The starting design is a 122-residue nanobody that sits against helices, a strand and loops of a DUF952 domain-containing protein from an Actinomycetes bacterium.

Target: MSNARPVDDAPHDDAPRDRATMFHMAEREEWEAAATDHAYAPGAYAAESFVHCSYREQLAGVYQRYYAGRDDLVVLEIDRKVLESLVGAALVIDEASTATGERFPHVYAPLPHAAVRVVRDLDWFR

Starting nanobody: QVQLQESGGGSVQAGGSLTLSCAASGYTDGINVLGWFRQAPGKENEGVAAIIIKTNKQTYADSVKGRFTISRDNAKDTVYLRMNSLKPEDTAIYYCASLPYDPSTKGYYWYWGQGTQVTVSS

Backbone model:
């Protein structure tokens, strides 16, 4: 055949397409309580030393794996470049999940409010 | 409150090595991150290396991986940045920085040293 097939038979690309925008699923009450804080530090940050983040295409899987059935969350849309300028690029690291091997952005500092561009409800990423 | 004192800056030829030190004093309990940022003329601050205190994990910006090594001494009061294979683009003021938790304000705030100049000539 003179024509290459469309890429529809290629291995599907689980790698993020847009790595400039990151997301964090936050408990609404915890996020709102941090409104006057210098930066948002979710409770898990104290235990794990990093904030769990994801790329846009990872949101549905993260919700289903870790948050299924919850409706008390918001999604923080984070500008990676602004975040890196505030906390340092060395603290924003793509790392493999031990559960799946999938790579997620981890932030080894609280999230500055200035790095959060938009706060979105859960229905937004459907 | 945390006080940070850097030392070890200076001039070196390309390919050379330097080691920076940062002594942390004052209130050092509750520090979450100790690390190094740098600022070159006309450029934004760049976080180059950090230690995550709870886990002792070392992290690096891509621009310095394989050339720079961050370490902390066992007393937890001093952090070092060993810089090998230095390039002219590593020329910058290097700042030690810490991220303590302040229980009185329930906040995390970056504290910075005064900076130490590193100059790498070709």
């Amino acid at each position: 055949m003179s024509n290459a097939r469309p890429v529809d038979d290629a291995p599907h690309d689980d790698a993020p397409r847009d790595r400039a925008t990151m997301f964090h699923m936050a408990e609404r009450e915890e996020w709102e309580a941090a409104a006057t804080d210098h930066a948002y530090a979710p409770g898990a940050y104290a235990a794990e030393s990093f904030v769990h983040c994801s790329y846009r295409e990872q949101l549905a899987g993260v919700y289903q794996r870790y948050y299924a059935g919850r409706d008390d969350l918001v999604v923080l849309e984070i500008d990676r470049k602004v975040l890196e300028s505030l906390v340092g690029a060395a603290l924003v690291i793509d790392e493999a999940s031990t559960a799946t091997g999938e790579r997620f952005p981890h932030v080894y500092a609280p999230l500055p409010h200035a790095a959060v561009r938009v706060v979105r409800d859960l229905d937004w990423f459907r | 409150q945390v006080q940070l004192q850097e030392s070890g800056g200076g001039s070196v030829q390309a390919g050379g090595s330097l080691t920076l030190s940062c002594a942390a004093s004052g209130y050092t309990d509750g520090i979450n991150v100790l690390g190094w940022f740098r600022q070159a003329p006309g450029k934004e601050n760049e976080g180059v290396a950090a230690i995550i205190i709870k886990t002792n994990k070392q992290t690096y910006a891509d621009s310095v991986k394989g050339r720079f090594t961050i370490s902390r001494d066992n007393a937890k009061d001093t952090v070092y940045l060993r810089m090998n294979s230095l390039k002219p683009e590593d020329t910058a003021i290097y700042y030690c920085a810490s991220l303590p938790y302040d229980p009185s304000t329930k906040g995390y705030y970056w504290y910075w040293g005064q900076g130490t100049q590193v100059t790498v000539s070709s």

Every structure and binding outcome here is computed rather than measured. Numbering runs sequentially along each chain, without an antibody scheme.

The binder's Val33, Ala50 and Trp110 gather around target Leu91, while framework Phe37 rests on target Val87 and Gly88. CDR2 supplies hydrogen bonds and a salt bridge, and CDR3 lies across target His38, Tyr45 and Pro110. Both chains have a Tyr108. Each design modifies the parent sequence, meaning the best one so far.

## Design 1: K57R

Binder Lys57, in CDR2, forms a salt bridge with target Glu95 and leans on target Tyr108. With K57R, the modelled complex seems far more loosely bound. No reliable pose emerges. Arginine keeps the charge, so its broader tip may fit poorly.

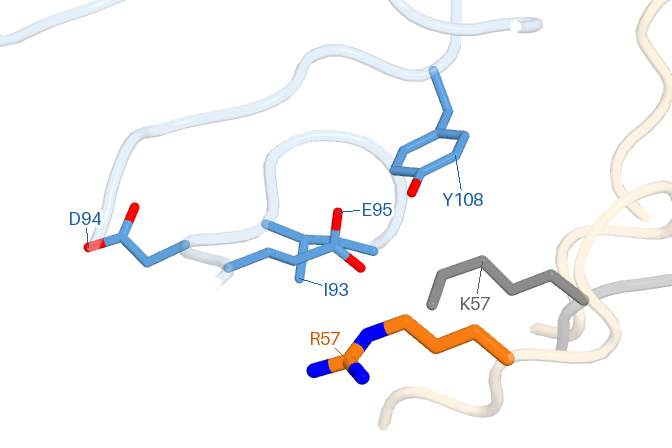
K57R near target Glu95 and Tyr108, with the old side chain gray, the new one orange and target residues blue. In every panel, a dashed line is a polar contact in that particular model; the discussion ignores those that don't recur across predictions.

## Design 2: Y108I

Binder Tyr108, in CDR3, covers target Ala41, Tyr45 and Pro110. The predicted consequence of Y108I is stronger binding, and the change is kept.

Isoleucine meets target Pro110 and Pro112. Binder Asn32 gains a hydrogen bond to target Tyr45, and binder Lys106 pairs backbones with target His38, though Ala50 leaves target Leu91. The benefit may come from this wider resettling.

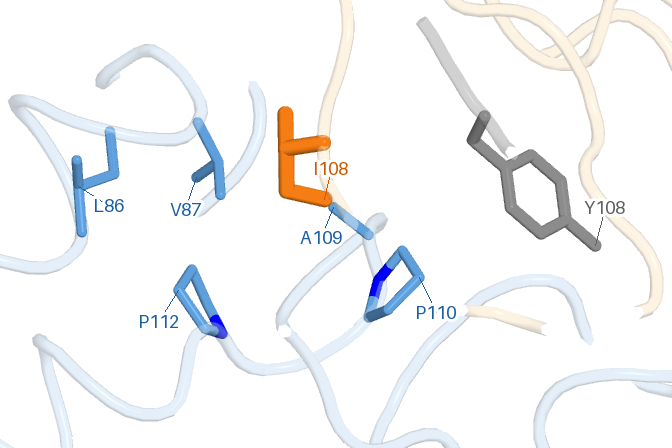
Y108I near target Pro110 and Pro112, with the old binder laid onto the new pose.

## Design 3: V33W+T59L

Binder Val33, in CDR1, touches target Leu91; Thr59, in CDR2, hydrogen-bonds to target Ala90's backbone and contacts Ile93. If the binder takes on V33W+T59L, its engagement is expected to suffer.

Tryptophan still reaches Leu91, while leucine trades threonine's contacts for target Tyr108. Losing the hydroxyl may hurt, but either change could be responsible.

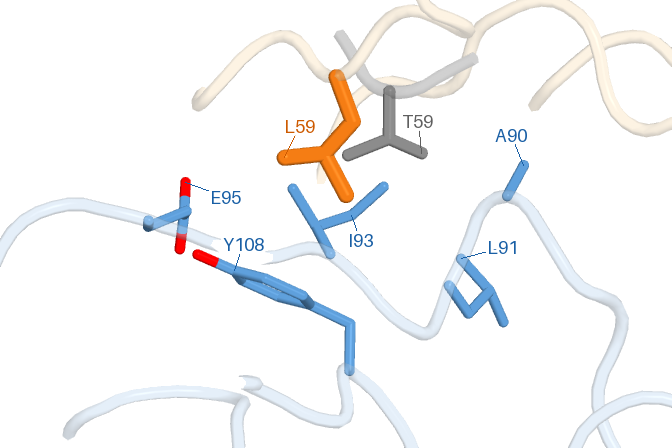
T59L near target Ala90, Ile93 and Tyr108.

## Design 4: G107R

Binder Gly107, in CDR3, grazes target His38 and Ala39. Once G107R is made, the predicted grip is about as tight as the parent's, which stays.

Arginine settles against His38 and neighbouring packing grows, but binder Lys106 loses its backbone bond. These effects may cancel.

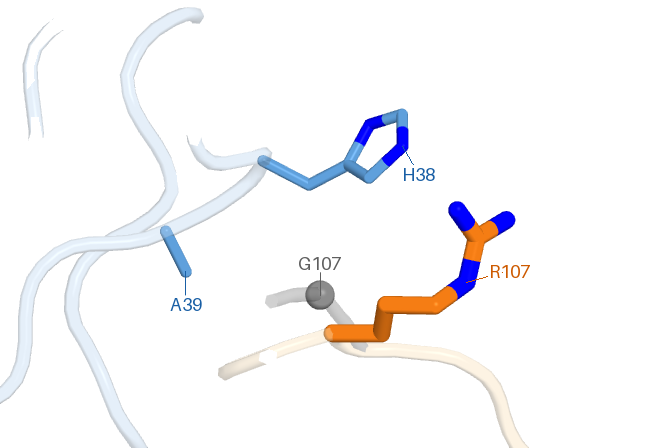
G107R beside target His38 and Ala39.

## Design 5: V33L

V33L lengthens the binder side chain resting on target Leu91. In silico, affinity falls far below the parent's. The binder finds no dependable placement. Valine's shape may matter, though size alone is a poor explanation, since tryptophan kept the contact.

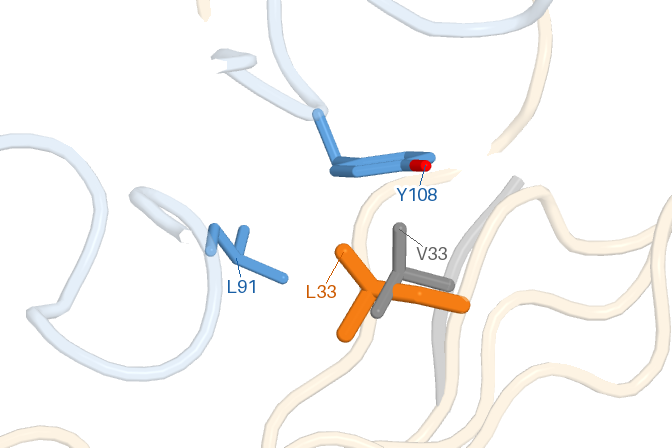
V33L beside target Leu91 and Tyr108.

## Design 6: K54R

Binder Lys54, in CDR2, hydrogen-bonds to the backbone of target Ala46 and Ala47. Benchmarked against the parent sequence, K54R ranks lower for predicted binding. Arginine bonds to the same residues, so the contacts leave the decline unexplained.

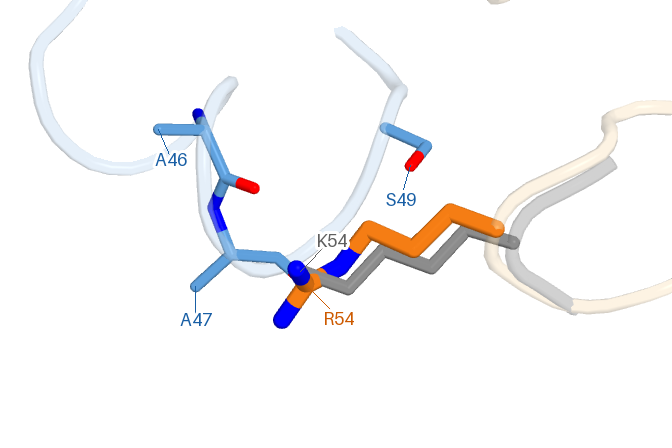
K54R near target Ala46, Ala47 and Ser49.

## Design 7: L99D+I108Q

In CDR3, Leu99 brushes target Ala109, and Ile108 rests on target Pro110 and Pro112. With L99D+I108Q, the modelled complex seems looser.

Aspartate hydrogen-bonds to target Tyr45 and new packing appears elsewhere, but glutamine leaves the prolines and binder Lys106 loses its backbone bond. Polar replacements may suit this nonpolar patch poorly.

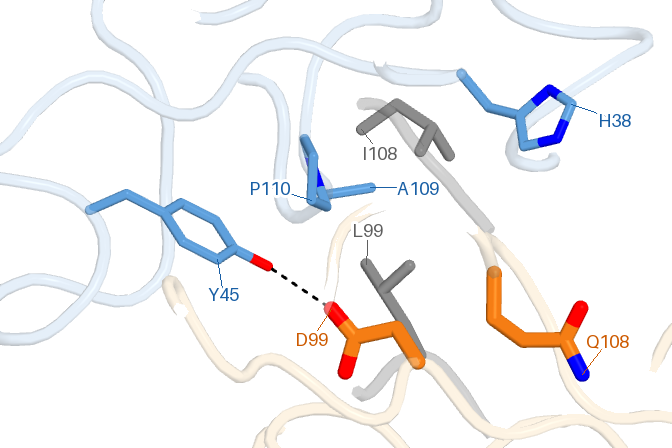
L99D+I108Q near target Tyr45, Ala109 and Pro110, with the old binder laid onto the new pose.

## Design 8: G107T

G107T adds a small polar side chain where the binder skims target His38 and Ala39. The computed consequence is preserved binding, and the parent stays.

Threonine hardly reaches His38. Binder Lys106 swaps its backbone bond for contact with target Ala41, apparently an even trade.

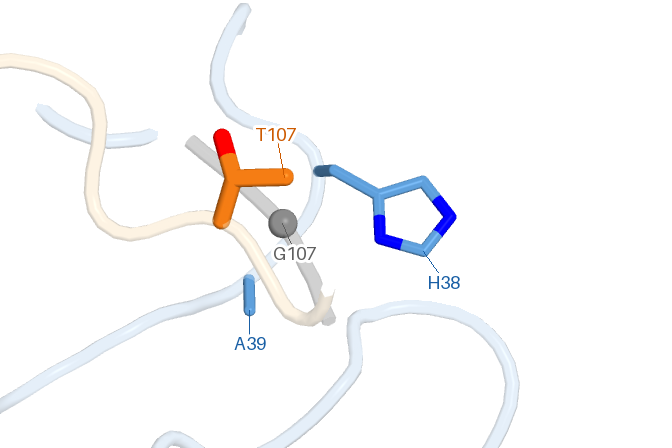
G107T beside target His38 and Ala39.

## Design 9: I52G

Binder Ile52, in CDR2, presses against target Tyr108. If the binder takes on I52G, its engagement is predicted to be severely impaired. No trustworthy pose results. Removing the side chain probably strips hydrophobic support from that ring and may loosen the loop.

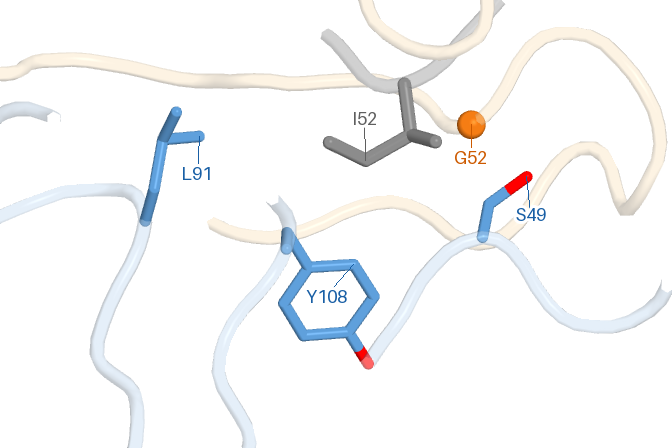
I52G near target Ser49, Leu91 and Tyr108.

## Design 10: K54H+K106H

Binder Lys54 bonds to target Ala46 and Ala47; Lys106, in CDR3, forms a salt bridge with target Asp37 alongside its His38 bond. Once K54H+K106H is made, the predicted grip is looser.

His54 only skims target Ser49, and His106 has no lasting contact. Shorter and mostly neutral, histidine probably lacks the reach and charge, though the two effects cannot be separated.

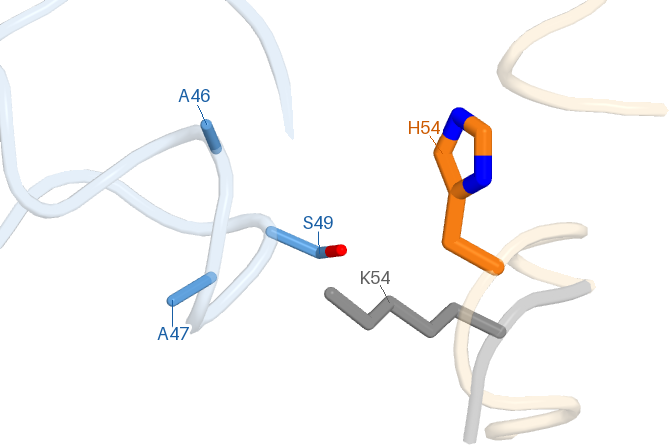
K54H near target Ala46, Ala47 and Ser49.

## Design 11: N32Q

Binder Asn32, in CDR1, hydrogen-bonds to target Tyr45. In silico, N32Q improves affinity, and it joins Y108I in the parent sequence.

Glutamine keeps the bond, while binder Gly47 gains a backbone hydrogen bond with target Ala90. The longer side chain may let the nanobody settle more comfortably.

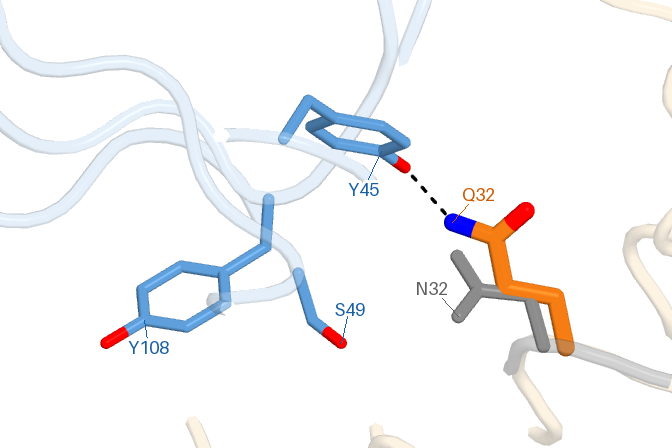
N32Q near target Tyr45, Ser49 and Tyr108.

## Design 12: P100N+I108Y

In CDR3, Pro100 has no consistent target contact, and Ile108 now touches target Val87 and Pro110. Against the parent sequence, P100N+I108Y ranks higher for predicted binding, and both changes are kept.

Tyrosine regains target Ala41 and Tyr45. Binder Phe37, Ala50 and Leu99 recover packing, while Gln32 loses its hydrogen bond. Asn100 makes no steady contact, but replacing proline may relax the loop, which could explain why tyrosine fares better here than it did originally.

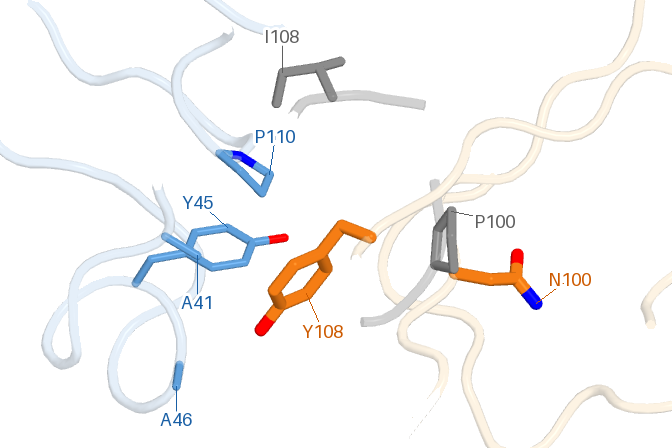
P100N+I108Y near target Ala41, Tyr45 and Pro110, with the old binder laid onto the new pose.

## Design 13: Y108F

Y108F removes the hydroxyl from the binder ring covering target Ala41, Tyr45 and Pro110. With it, the modelled complex seems more loosely bound.

Phenylalanine keeps those partners, but binder Tyr109 loses target His38. The hydroxyl may help position the loop, although no hydrogen bond from it is evident.

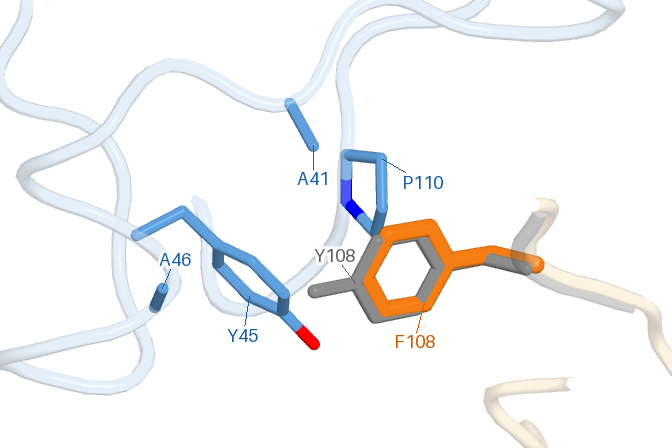
Y108F near target Ala41, Tyr45 and Pro110.

## Design 14: G107R

Binder Gly107 has no stable target contact in the current parent. The predicted consequence of G107R is roughly unchanged binding, so glycine stays. A new salt bridge to target Asp37 may be offset by binder Tyr109 leaving target His38.

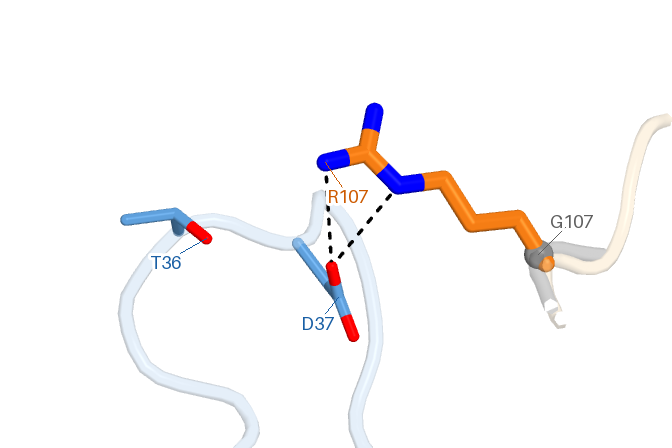
G107R beside target Thr36 and Asp37.

## Design 15: Q32L+K57D

Binder Gln32 lightly touches target Tyr45, while Lys57 engages target Glu95 and Tyr108. If the binder takes on Q32L+K57D, its engagement is expected to drop sharply.

The pose becomes uncertain. Aspartate would plausibly repel Glu95, though the leucine could also contribute.

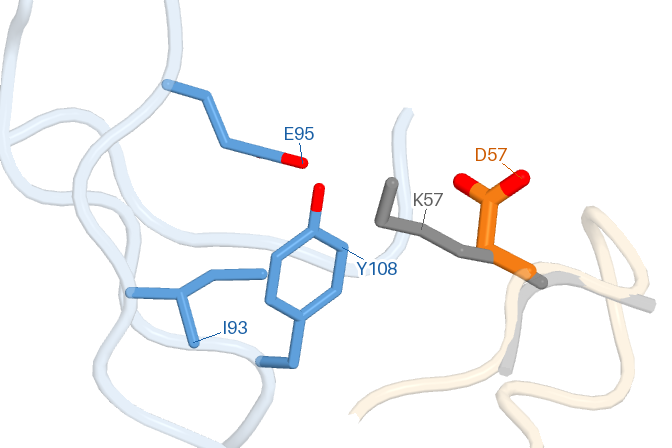
K57D near target Glu95 and Tyr108, with the variant laid onto the earlier design's pose.

## Design 16: Y108I+W110V

In CDR3, Tyr108 covers target Ala41, Tyr45 and Pro110, and Trp110 lies against target Val87 and Leu91. Once Y108I+W110V is made, the predicted grip is far looser.

Isoleucine retains only Pro110, valine loses steady contact, and binder Tyr109 leaves target His38. Since Y108I helped earlier, the missing tryptophan ring is the likelier cause, but the parent has changed since then.

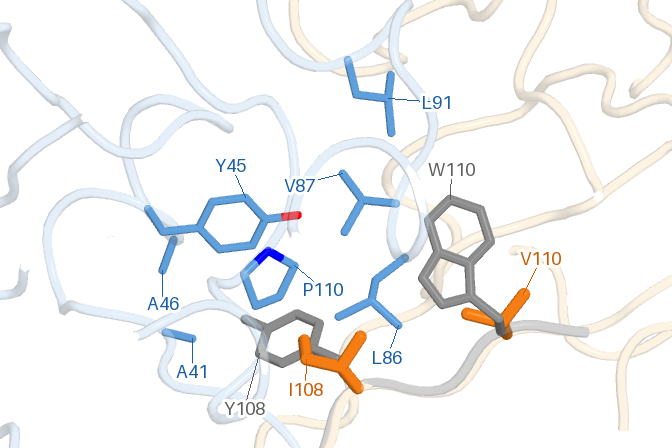
Y108I+W110V near target Tyr45, Val87, Leu91 and Pro110.

## What this target wants

The best is Design 12, which differs from the start by N32Q+P100N. It has a confidently modelled interface and is predicted to bind far better than the starting nanobody.

Final sequence: QVQLQESGGGSVQAGGSLTLSCAASGYTDGIQVLGWFRQAPGKENEGVAAIIIKTNKQTYADSVKGRFTISRDNAKDTVYLRMNSLKPEDTAIYYCASLNYDPSTKGYYWYWGQGTQVTVSS

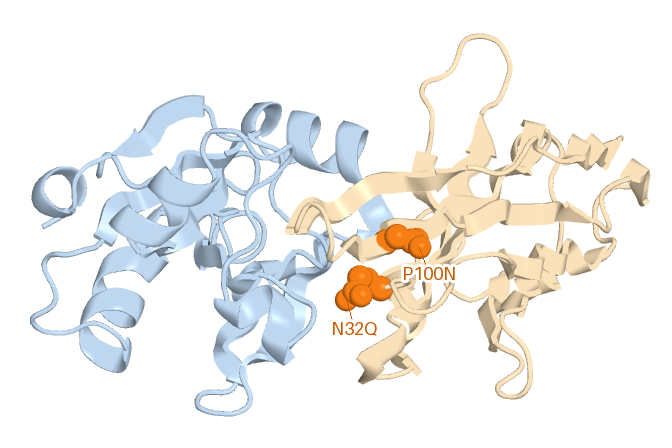
The final complex, with the target pale blue, the binder pale orange and the N32Q+P100N side chains as orange spheres.

The predictions favor hydrophobic cover for target Val87 and Leu91, supplied by binder Val33, Phe37, Ala50 and Trp110, with Ile52 against target Tyr108. Around this core they favor particular polar groups: binder Lys57 facing target Glu95, and Lys54 and Thr59 bonding to the target backbone.

In CDR3, they favor Leu99 on target Ala109, Tyr109 on target His38, and a side chain at 108 that covers target Pro110. That choice appears to depend on context: isoleucine does better in the starting loop, while tyrosine does well alongside Asn100 and beats phenylalanine there. Glutamine is preferred to asparagine at binder position 32, and position 107 accepts arginine or threonine without gain.

The predictions argue against removing the side chain of binder Ile52 and, on the weaker evidence of paired changes, against shrinking Trp110 or placing an acid opposite target Glu95. Even conservative swaps call for caution, since K54R lowers predicted binding and K57R and V33L lower it greatly.